# Substitutions in an antibody Fv designed against a RidA family protein

The target is a RidA family protein from Pseudomonadota: MSTAATAQGTLLFVAGQVPMRAGKPNGEDITTQTHAVIDMIRNILVRHGCSLSDIVKTTIWLTDARDYPAFNSAYAAHFCTDAPARSTVISQLIAPVKIEMEAIAVLPNSP

The starting Fv, numbered sequentially along each chain: VH: QVQLQQSGDDLVKPGASVKLSCKASGYDFTRSFIDWIKQRPGQGLEWIGRIFPAFGTAYYNEIFKGKATLTVDISSSTAYIQLSSLSSEDSAVYFCARLDSDKGGLVYWGQGTSVTVSS VL: DIQMTQSPASLSASVGETVTITCRTSGDDSLSVAWYQQKQGKSPQLLVYNARKLLDGVPSRFSGSGSVTQYTLKISSLQPEDFGNYYCQHNRILTSTFGGGTKVEIK

Predicted starting complex, target first:
Amino acid sequence: MSTAATAQGTLLFVAGQVPMRAGKPNGEDITTQTHAVIDMIRNILVRHGCSLSDIVKTTIWLTDARDYPAFNSAYAAHFCTDAPARSTVISQLIAPVKIEMEAIAVLPNSP
Amino acid sequence: QVQLQQSGDDLVKPGASVKLSCKASGYDFTRSFIDWIKQRPGQGLEWIGRIFPAFGTAYYNEIFKGKATLTVDISSSTAYIQLSSLSSEDSAVYFCARLDSDKGGLVYWGQGTSVTVSS
Amino acid sequence: DIQMTQSPASLSASVGETVTITCRTSGDDSLSVAWYQQKQGKSPQLLVYNARKLLDGVPSRFSGSGSVTQYTLKISSLQPEDFGNYYCQHNRILTSTFGGGTKVEIK
Repeated sequence: MSTAATAQGTLLFVAGQVPMRAGKPNGEDITTQTHAVIDMIRNILVRHGCSLSDIVKTTIWLTDARDYPAFNSAYAAHFCTDAPARSTVISQLIAPVKIEMEAIAVLPNSP
Repeated sequence: QVQLQQSGDDLVKPGASVKLSCKASGYDFTRSFIDWIKQRPGQGLEWIGRIFPAFGTAYYNEIFKGKATLTVDISSSTAYIQLSSLSSEDSAVYFCARLDSDKGGLVYWGQGTSVTVSS
Repeated sequence: DIQMTQSPASLSASVGETVTITCRTSGDDSLSVAWYQQKQGKSPQLLVYNARKLLDGVPSRFSGSGSVTQYTLKISSLQPEDFGNYYCQHNRILTSTFGGGTKVEIK
């Protein structure tokens, strides 16, 4: 987990994503939901010409502290080098899921 | 260097099961999905599924549910596919490949294992 | 689930020609499309990822384009080593689908 990240350029703010598909949670366990929500963020980033490696900040809301080890392992698969600054907190969520996540990225080749 | 070394070719009888292996080296095995892909002779690629090794969580193409079972052994950095109730339609080359989840692509491939189901 | 329709199933072309291969998706407007080359008896090799990005080490005569439901692999100035099979793949983290493939033969 990075203690700080610096960035310069055009910022892309990815709104909070929840791992829902067809009106239901996308996966029953935190591992699957973590992969699903990160995949949703990645899909948004690709449409804007960037990737997960362009993320400088993530914020994660979990509903259950006992899910943290499995969440963290699944998350690390996607951010193993130059990990973004991260906040992870416990909260109730509006959607009936275990995780919500948002991200801030910097567009590549930004002046 | 990332390498995926697959087990040797198999000749099996109809109705039997077979378990194929894919040994990974040169990276942290627990941090990347391993995909399995089927290719029948002279035909295209079919995605079977993928497994996330850290918790052994697998995701399947619907048509392979009940046919294929994906597992891992973290201590040996090895992924497995078990194919059950073999028939001639299961005769194929089976590939393992490492997913780069950020690229959304299979960057590193094993050499493939040929399974032949004898009549 | 997403379906991938790849065309043509085969084509013949001469060295130096430009060829185009197309994949259509069934309505998931994701740029999560990859392209692979497979030589006879070999494992596939990734060429293009995220629809348009060329993997390092792949010759610049290969290019990917497209968005929404239609994606294209273009091979400019075809070389003898380019004949073989080509596959598109729609690839999300929890599910994936390959196109049916295109055989490129040297005329």

All structures and effects on binding here are computational predictions, not measurements.

## Round 1: heavy F33R and light L31I

The starting design is our first template. Its heavy F33 rests against target H35, and light L31 lies across target V46 and R47. Incorporating heavy F33R and light L31I is predicted to reduce affinity sharply, so the template stays.

The variant has no reliable docked position, leaving no new contacts to read. Replacing an aromatic ring with a charge is the more drastic change, but isoleucine's earlier branching could also fit poorly.

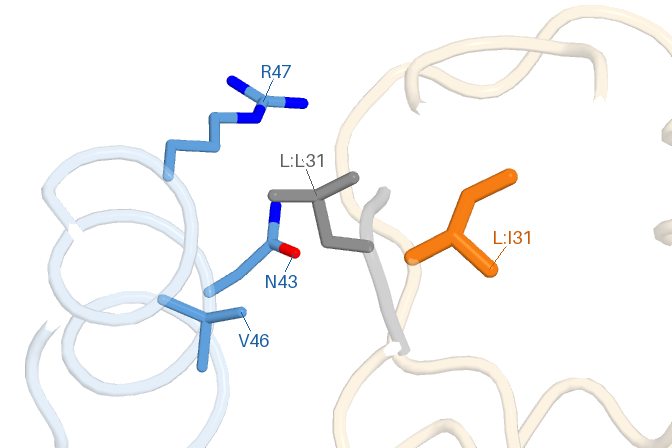
Light L31I, overlaid on the template's pose near target N43, V46 and R47, with the old side chain gray, the new one orange and target residues blue. In every panel, a dashed line is a polar contact in that particular model; a bond that most other predictions lack is treated as absent in the text.

## Round 2: heavy R31N/S101P/D102S

Heavy R31 hydrogen-bonds to the backbone of target A76. In CDR-H3, the backbones of S101 and D102 both bond to target R42. S101 also bonds to target H78, and D102 to target S51 and the L52 backbone. Should these substitutions be adopted, the target is expected to be held far more weakly, and none is kept.

No convincing complex emerges. Serine may be too short to replace the aspartate's bonds, though the three effects cannot be separated.

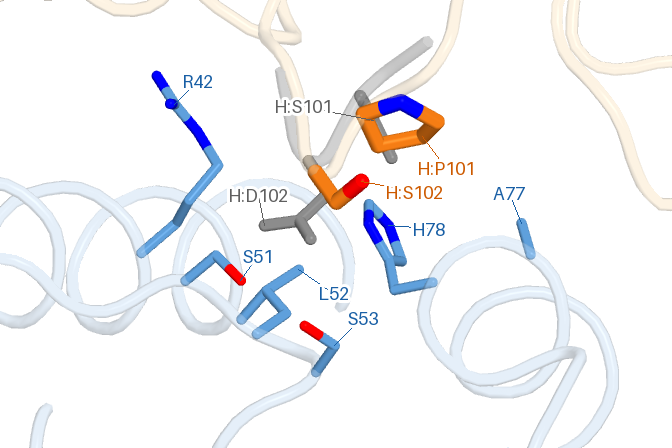
Heavy S101P/D102S with target R42, S51, L52, S53, A77 and H78.

## Round 3: heavy S101Q and light R92V

Heavy S101 bonds to target R42 and H78, while light R92, in CDR-L3, forms a salt bridge with target D39 and leans on N43. The variant's predicted affinity sinks far below the template's.

Its placement is uncertain. Valine cannot make the salt bridge, and glutamine may crowd the serine's site.

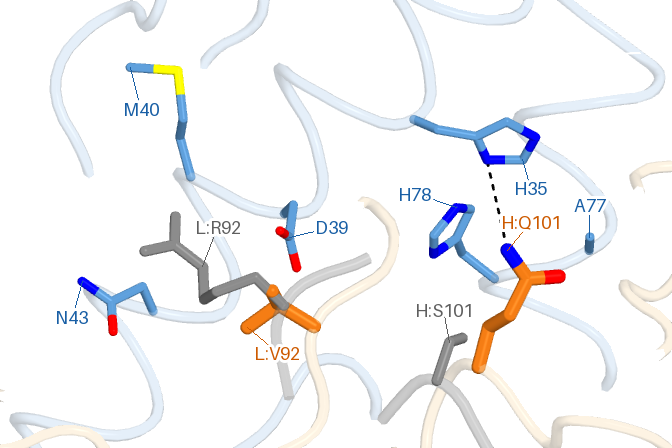
Heavy S101Q and light R92V with target H35, D39, M40, N43, A77 and H78.

## Round 4: light K53Q/I93S

Light K53 only grazes target G49, whereas light I93 nestles among target H35, D39 and H78. If K53Q/I93S is applied, computed binding drops steeply.

The Fv finds no dependable pose. I suspect I93S, since a small hydroxyl side chain would leave much of the isoleucine's space empty.

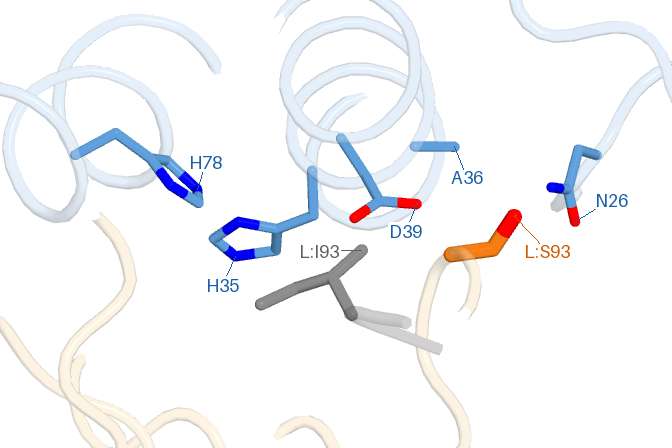
Light I93S with target N26, H35, A36, D39 and H78.

## Round 5: heavy R31F and light S30N/S32L

Heavy R31 bonds to the target A76 backbone, and light S30 and S32, in CDR-L1, bond to target N43 and R42 respectively. Incorporating all three substitutions is predicted to reduce affinity, so the template stands.

Heavy F31 now lies against target S73 and A76, light N30 meets target R47, and light L32 just brushes target V46. Light N91 gains a backbone bond to target R42, but light D29 and N50 lose their bonds to target R47 and R42. The new packing probably does not repay the lost hydrogen bonds.

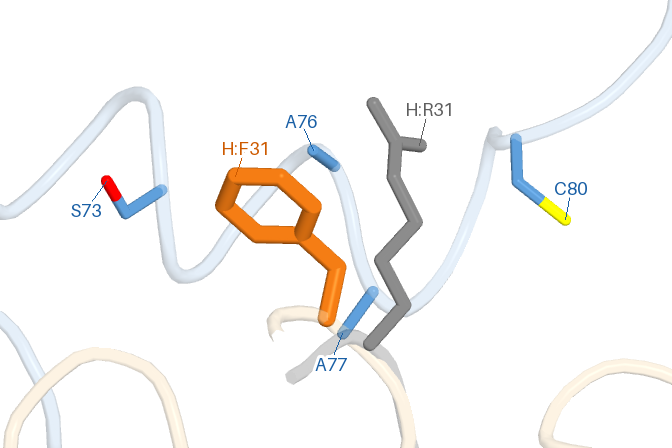
Heavy R31F with target S73, A76, A77 and C80.

## Round 6: heavy T57S and light D29Y/R92K

Heavy T57 skims target T31 and T32. Light D29 and R92 make salt bridges with target R47 and D39 respectively. Should this set be adopted, the modelled hold on the target becomes much weaker.

There is no trustworthy pose to inspect. Tyrosine removes one charge pair, and lysine, though still positive, lacks arginine's flat, multiply bonding head. Either could matter.

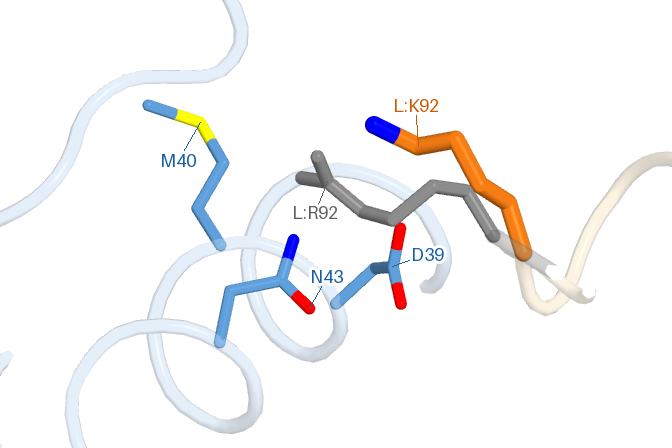
Light R92K with target D39, M40 and N43.

## Round 7: heavy Y59S and light D29A/I93Q

Heavy Y59 touches and hydrogen-bonds to target T32, light D29 pairs with target R47, and light I93 contacts target H35, D39 and H78. This variant's computed affinity falls far below the template's.

The binding mode is unresolved. Losing a ring, a charge and a hydrophobic contact together plausibly weakens several parts of the interface at once.

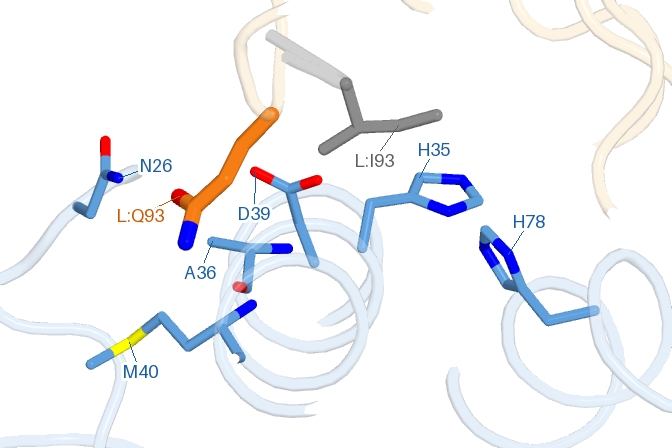
Light I93Q, overlaid on the template's pose, with target N26, H35, A36, D39, M40 and H78.

## Round 8: heavy D102N and light I93N

Heavy D102 bonds to target R42, S51 and L52, and light I93 sits against target H35, D39 and H78. If both become asparagine, binding is predicted to go down a long way.

Again the complex is poorly defined. A neutral amide may accept the target's backbone hydrogen bond less well than a carboxylate, and it is a polar substitute for isoleucine.

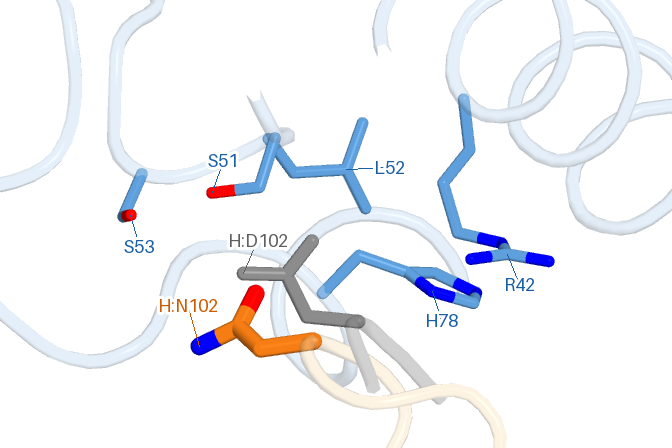
Heavy D102N, overlaid on the template's pose, with target R42, S51, L52, S53 and H78.

## Round 9: heavy T57R/K103G

Heavy T57 makes glancing contact with target T31 and T32, as heavy K103 does with target R42. Incorporating T57R/K103G is expected to leave affinity about the same, and the starting design remains the template.

Heavy R57 forms a salt bridge with target D29 and a hydrogen bond to target T32, and the heavy G103 backbone bonds to target R42. Light I93 picks up target I38. Meanwhile, heavy D102 loses its bond to target S51, and light L94 leaves target T32. The gains and losses appear to cancel.

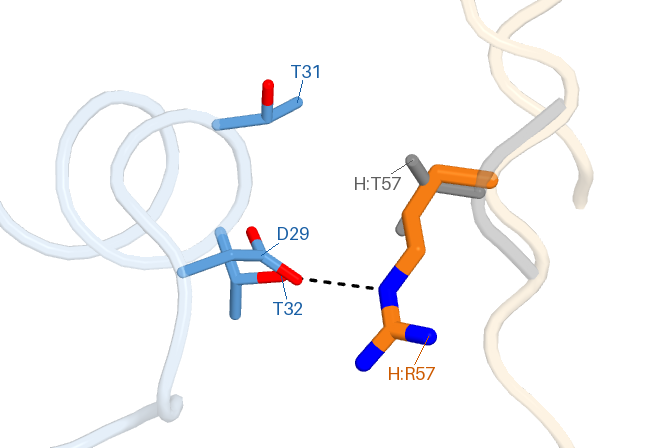
Heavy T57R with target D29, T31 and T32.

## Round 10: light S30A/R92H

Light S30 bonds to target N43, which light R92 also touches while pairing with target D39. Should S30A/R92H be adopted, the target is predicted to be held far more loosely.

No clear pose results. Alanine has no hydroxyl, and histidine is shorter than arginine and mostly neutral, so both polar contacts may be gone.

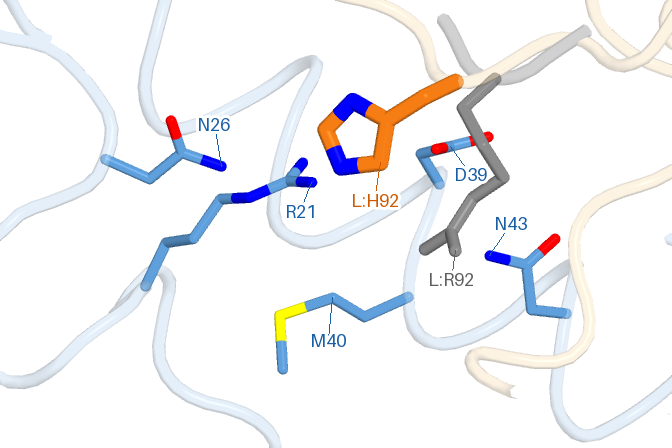
Light R92H with target R21, N26, D39, M40 and N43.

## Round 11: heavy S101P and light R92D

Heavy S101 bonds to target R42 and H78, and light R92 offsets the charge of target D39. The variant's modelled affinity sinks far below that of the template.

With no settled geometry I can only infer a cause, but an aspartate placed near target D39 would be expected to repel it.

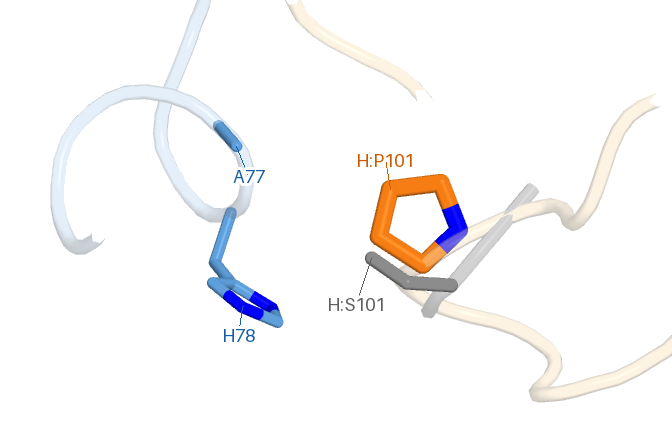
Heavy S101P with target A77 and H78.

## Round 12: heavy S101N and light I93M

Both old residues meet target H78, heavy S101 through a hydrogen bond and light I93 through packing. If this pair is applied, predicted binding goes down, and the template is unchanged.

Light M93 keeps the contacts with target H35, D39 and H78. Heavy N101 bonds to the target A77 backbone in place of R42 and H78. That exchange, or methionine's greater flexibility, could account for the loss.

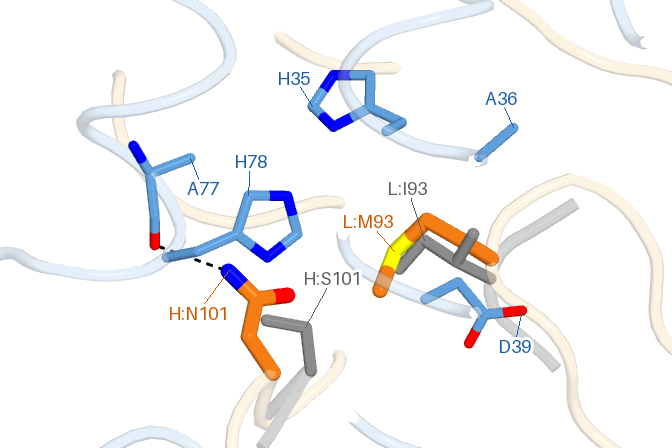
Light I93M and heavy S101N with target H35, A36, D39, A77 and H78.

## Round 13: heavy F55N/S101P and light L31Y

Heavy F55, in CDR-H2, rests on target A70 and S73. Heavy S101 bonds to target R42 and H78, and light L31 covers target V46 and R47. Incorporating the three substitutions is predicted to boost affinity, and this variant becomes the template.

Heavy N55 hydrogen-bonds to target T31. Heavy P101 keeps the backbone bond to target R42 and sets its ring against H78. Light Y31 retains the leucine's packing and adds a backbone bond to target N43, although light D29 loses its backbone bond to target R47.

The new bonds and a stiffer CDR-H3 may all help, but no substitution is isolated. Since proline can be accommodated here, its companions look the likelier culprits in rounds 2 and 11.

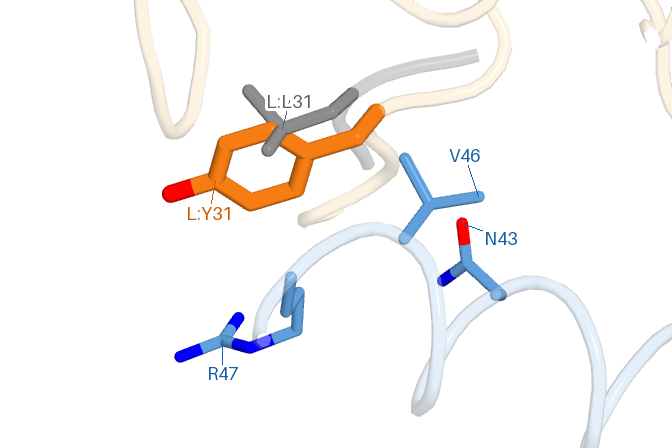
Light L31Y with target N43, V46 and R47.

## Round 14: heavy N55R/T57L and light S32W

In the new template, heavy N55 bonds to target T31, heavy T57 lightly touches target T31 and T32, and light S32 bonds to target R42 and N43. Should these substitutions be adopted, the target is expected to be held much more weakly, so they are dropped.

Heavy R55 lies against target T31 and A70, heavy L57 against target T31, and light W32 against target R42. Heavy D102 gains a bond to the target S53 backbone. Bulk has replaced the hydrogen bonds at heavy 55 and light 32, and these sites may have too little room for it.

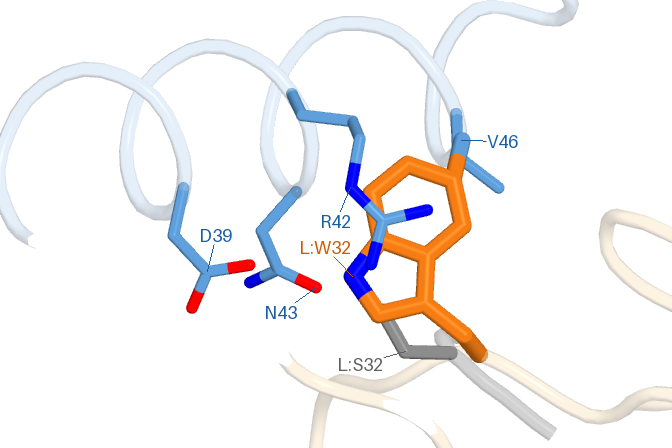
Light S32W with target D39, R42, N43 and V46.

## Round 15: heavy F29I and light S32P

Heavy F29, in CDR-H1, has no persistent target contact, while light S32 bonds to target R42 and N43. The variant's predicted affinity rises above the template's, and both substitutions are kept.

Light P32 gives up those bonds and sits against target V46, while heavy I29 still makes no lasting contact. Heavy F33 gains packing with target H78, heavy D102 bonds to the target S53 backbone, and light D29 recovers its backbone bond to target R47. Light Y31 leaves target V46 and R47, and light R92 no longer rests against target D39.

Proline may hold CDR-L1 in a favorable shape without the bulk of leucine or tryptophan. An indirect effect of heavy F29I is also possible.

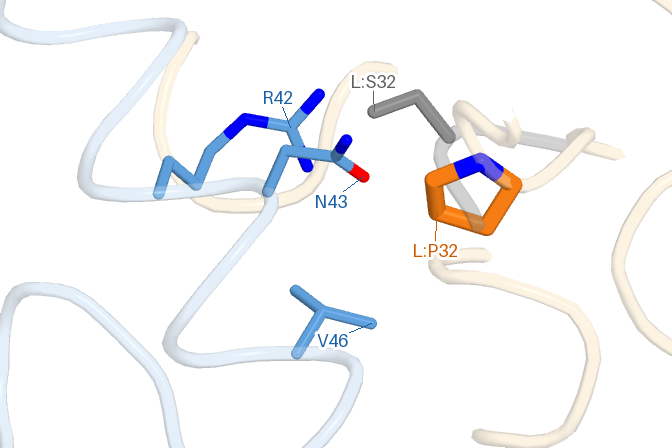
Light S32P with target R42, N43 and V46.

## The resulting design: heavy F29I/F55N/S101P and light L31Y/S32P

The round 15 variant is the best overall, with a confidently modelled interface and predicted binding far better than at the start.

Its sequence: VH: QVQLQQSGDDLVKPGASVKLSCKASGYDITRSFIDWIKQRPGQGLEWIGRIFPANGTAYYNEIFKGKATLTVDISSSTAYIQLSSLSSEDSAVYFCARLDPDKGGLVYWGQGTSVTVSS VL: DIQMTQSPASLSASVGETVTITCRTSGDDSYPVAWYQQKQGKSPQLLVYNARKLLDGVPSRFSGSGSVTQYTLKISSLQPEDFGNYYCQHNRILTSTFGGGTKVEIK

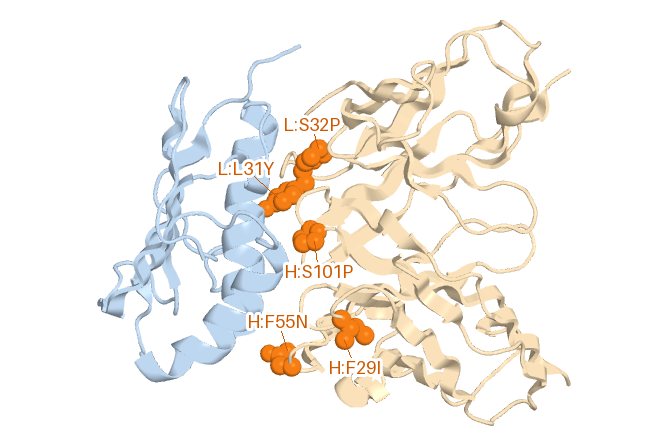
The whole final complex, with the target pale blue, the binder pale orange and side chains that differ from the start as orange spheres.

## What this target wants from a binder

The predictions favor aromatic and nonpolar side chains around target H35 and H78. Heavy F33 and light I93 touch both histidines, heavy P101 meets H78, and heavy F52, never varied, spans target T31, H35, S73, A74 and A77. Every variant with a polar or charged residue at heavy 33 or light 93 fares far worse, though each carries other substitutions too.

Around that patch, they favor hydrogen-bonding residues: heavy D102 for the target's S51 to S53 stretch, heavy R31 for the backbone of target A76, F79 and C80, heavy N55 and Y59 for target T31 and T32, and light N50 for target R42.

Along the target helix from D39 to R47, the preferred combination is light D29 bonding through its backbone, light Y31 against target D39 and N43, and a compact proline at light 32. Light R92 is worth keeping, since all four replacements occur in far poorer variants. Its contacts do not fully explain this, because it ends up beside the like-charged target R21, without its original salt bridge.

The predictions argue against bulk at light 32, amides at heavy 101, and removing the carboxylate of heavy D102 or light D29. Since no substitution is tested alone, each of these preferences is an inference from combinations.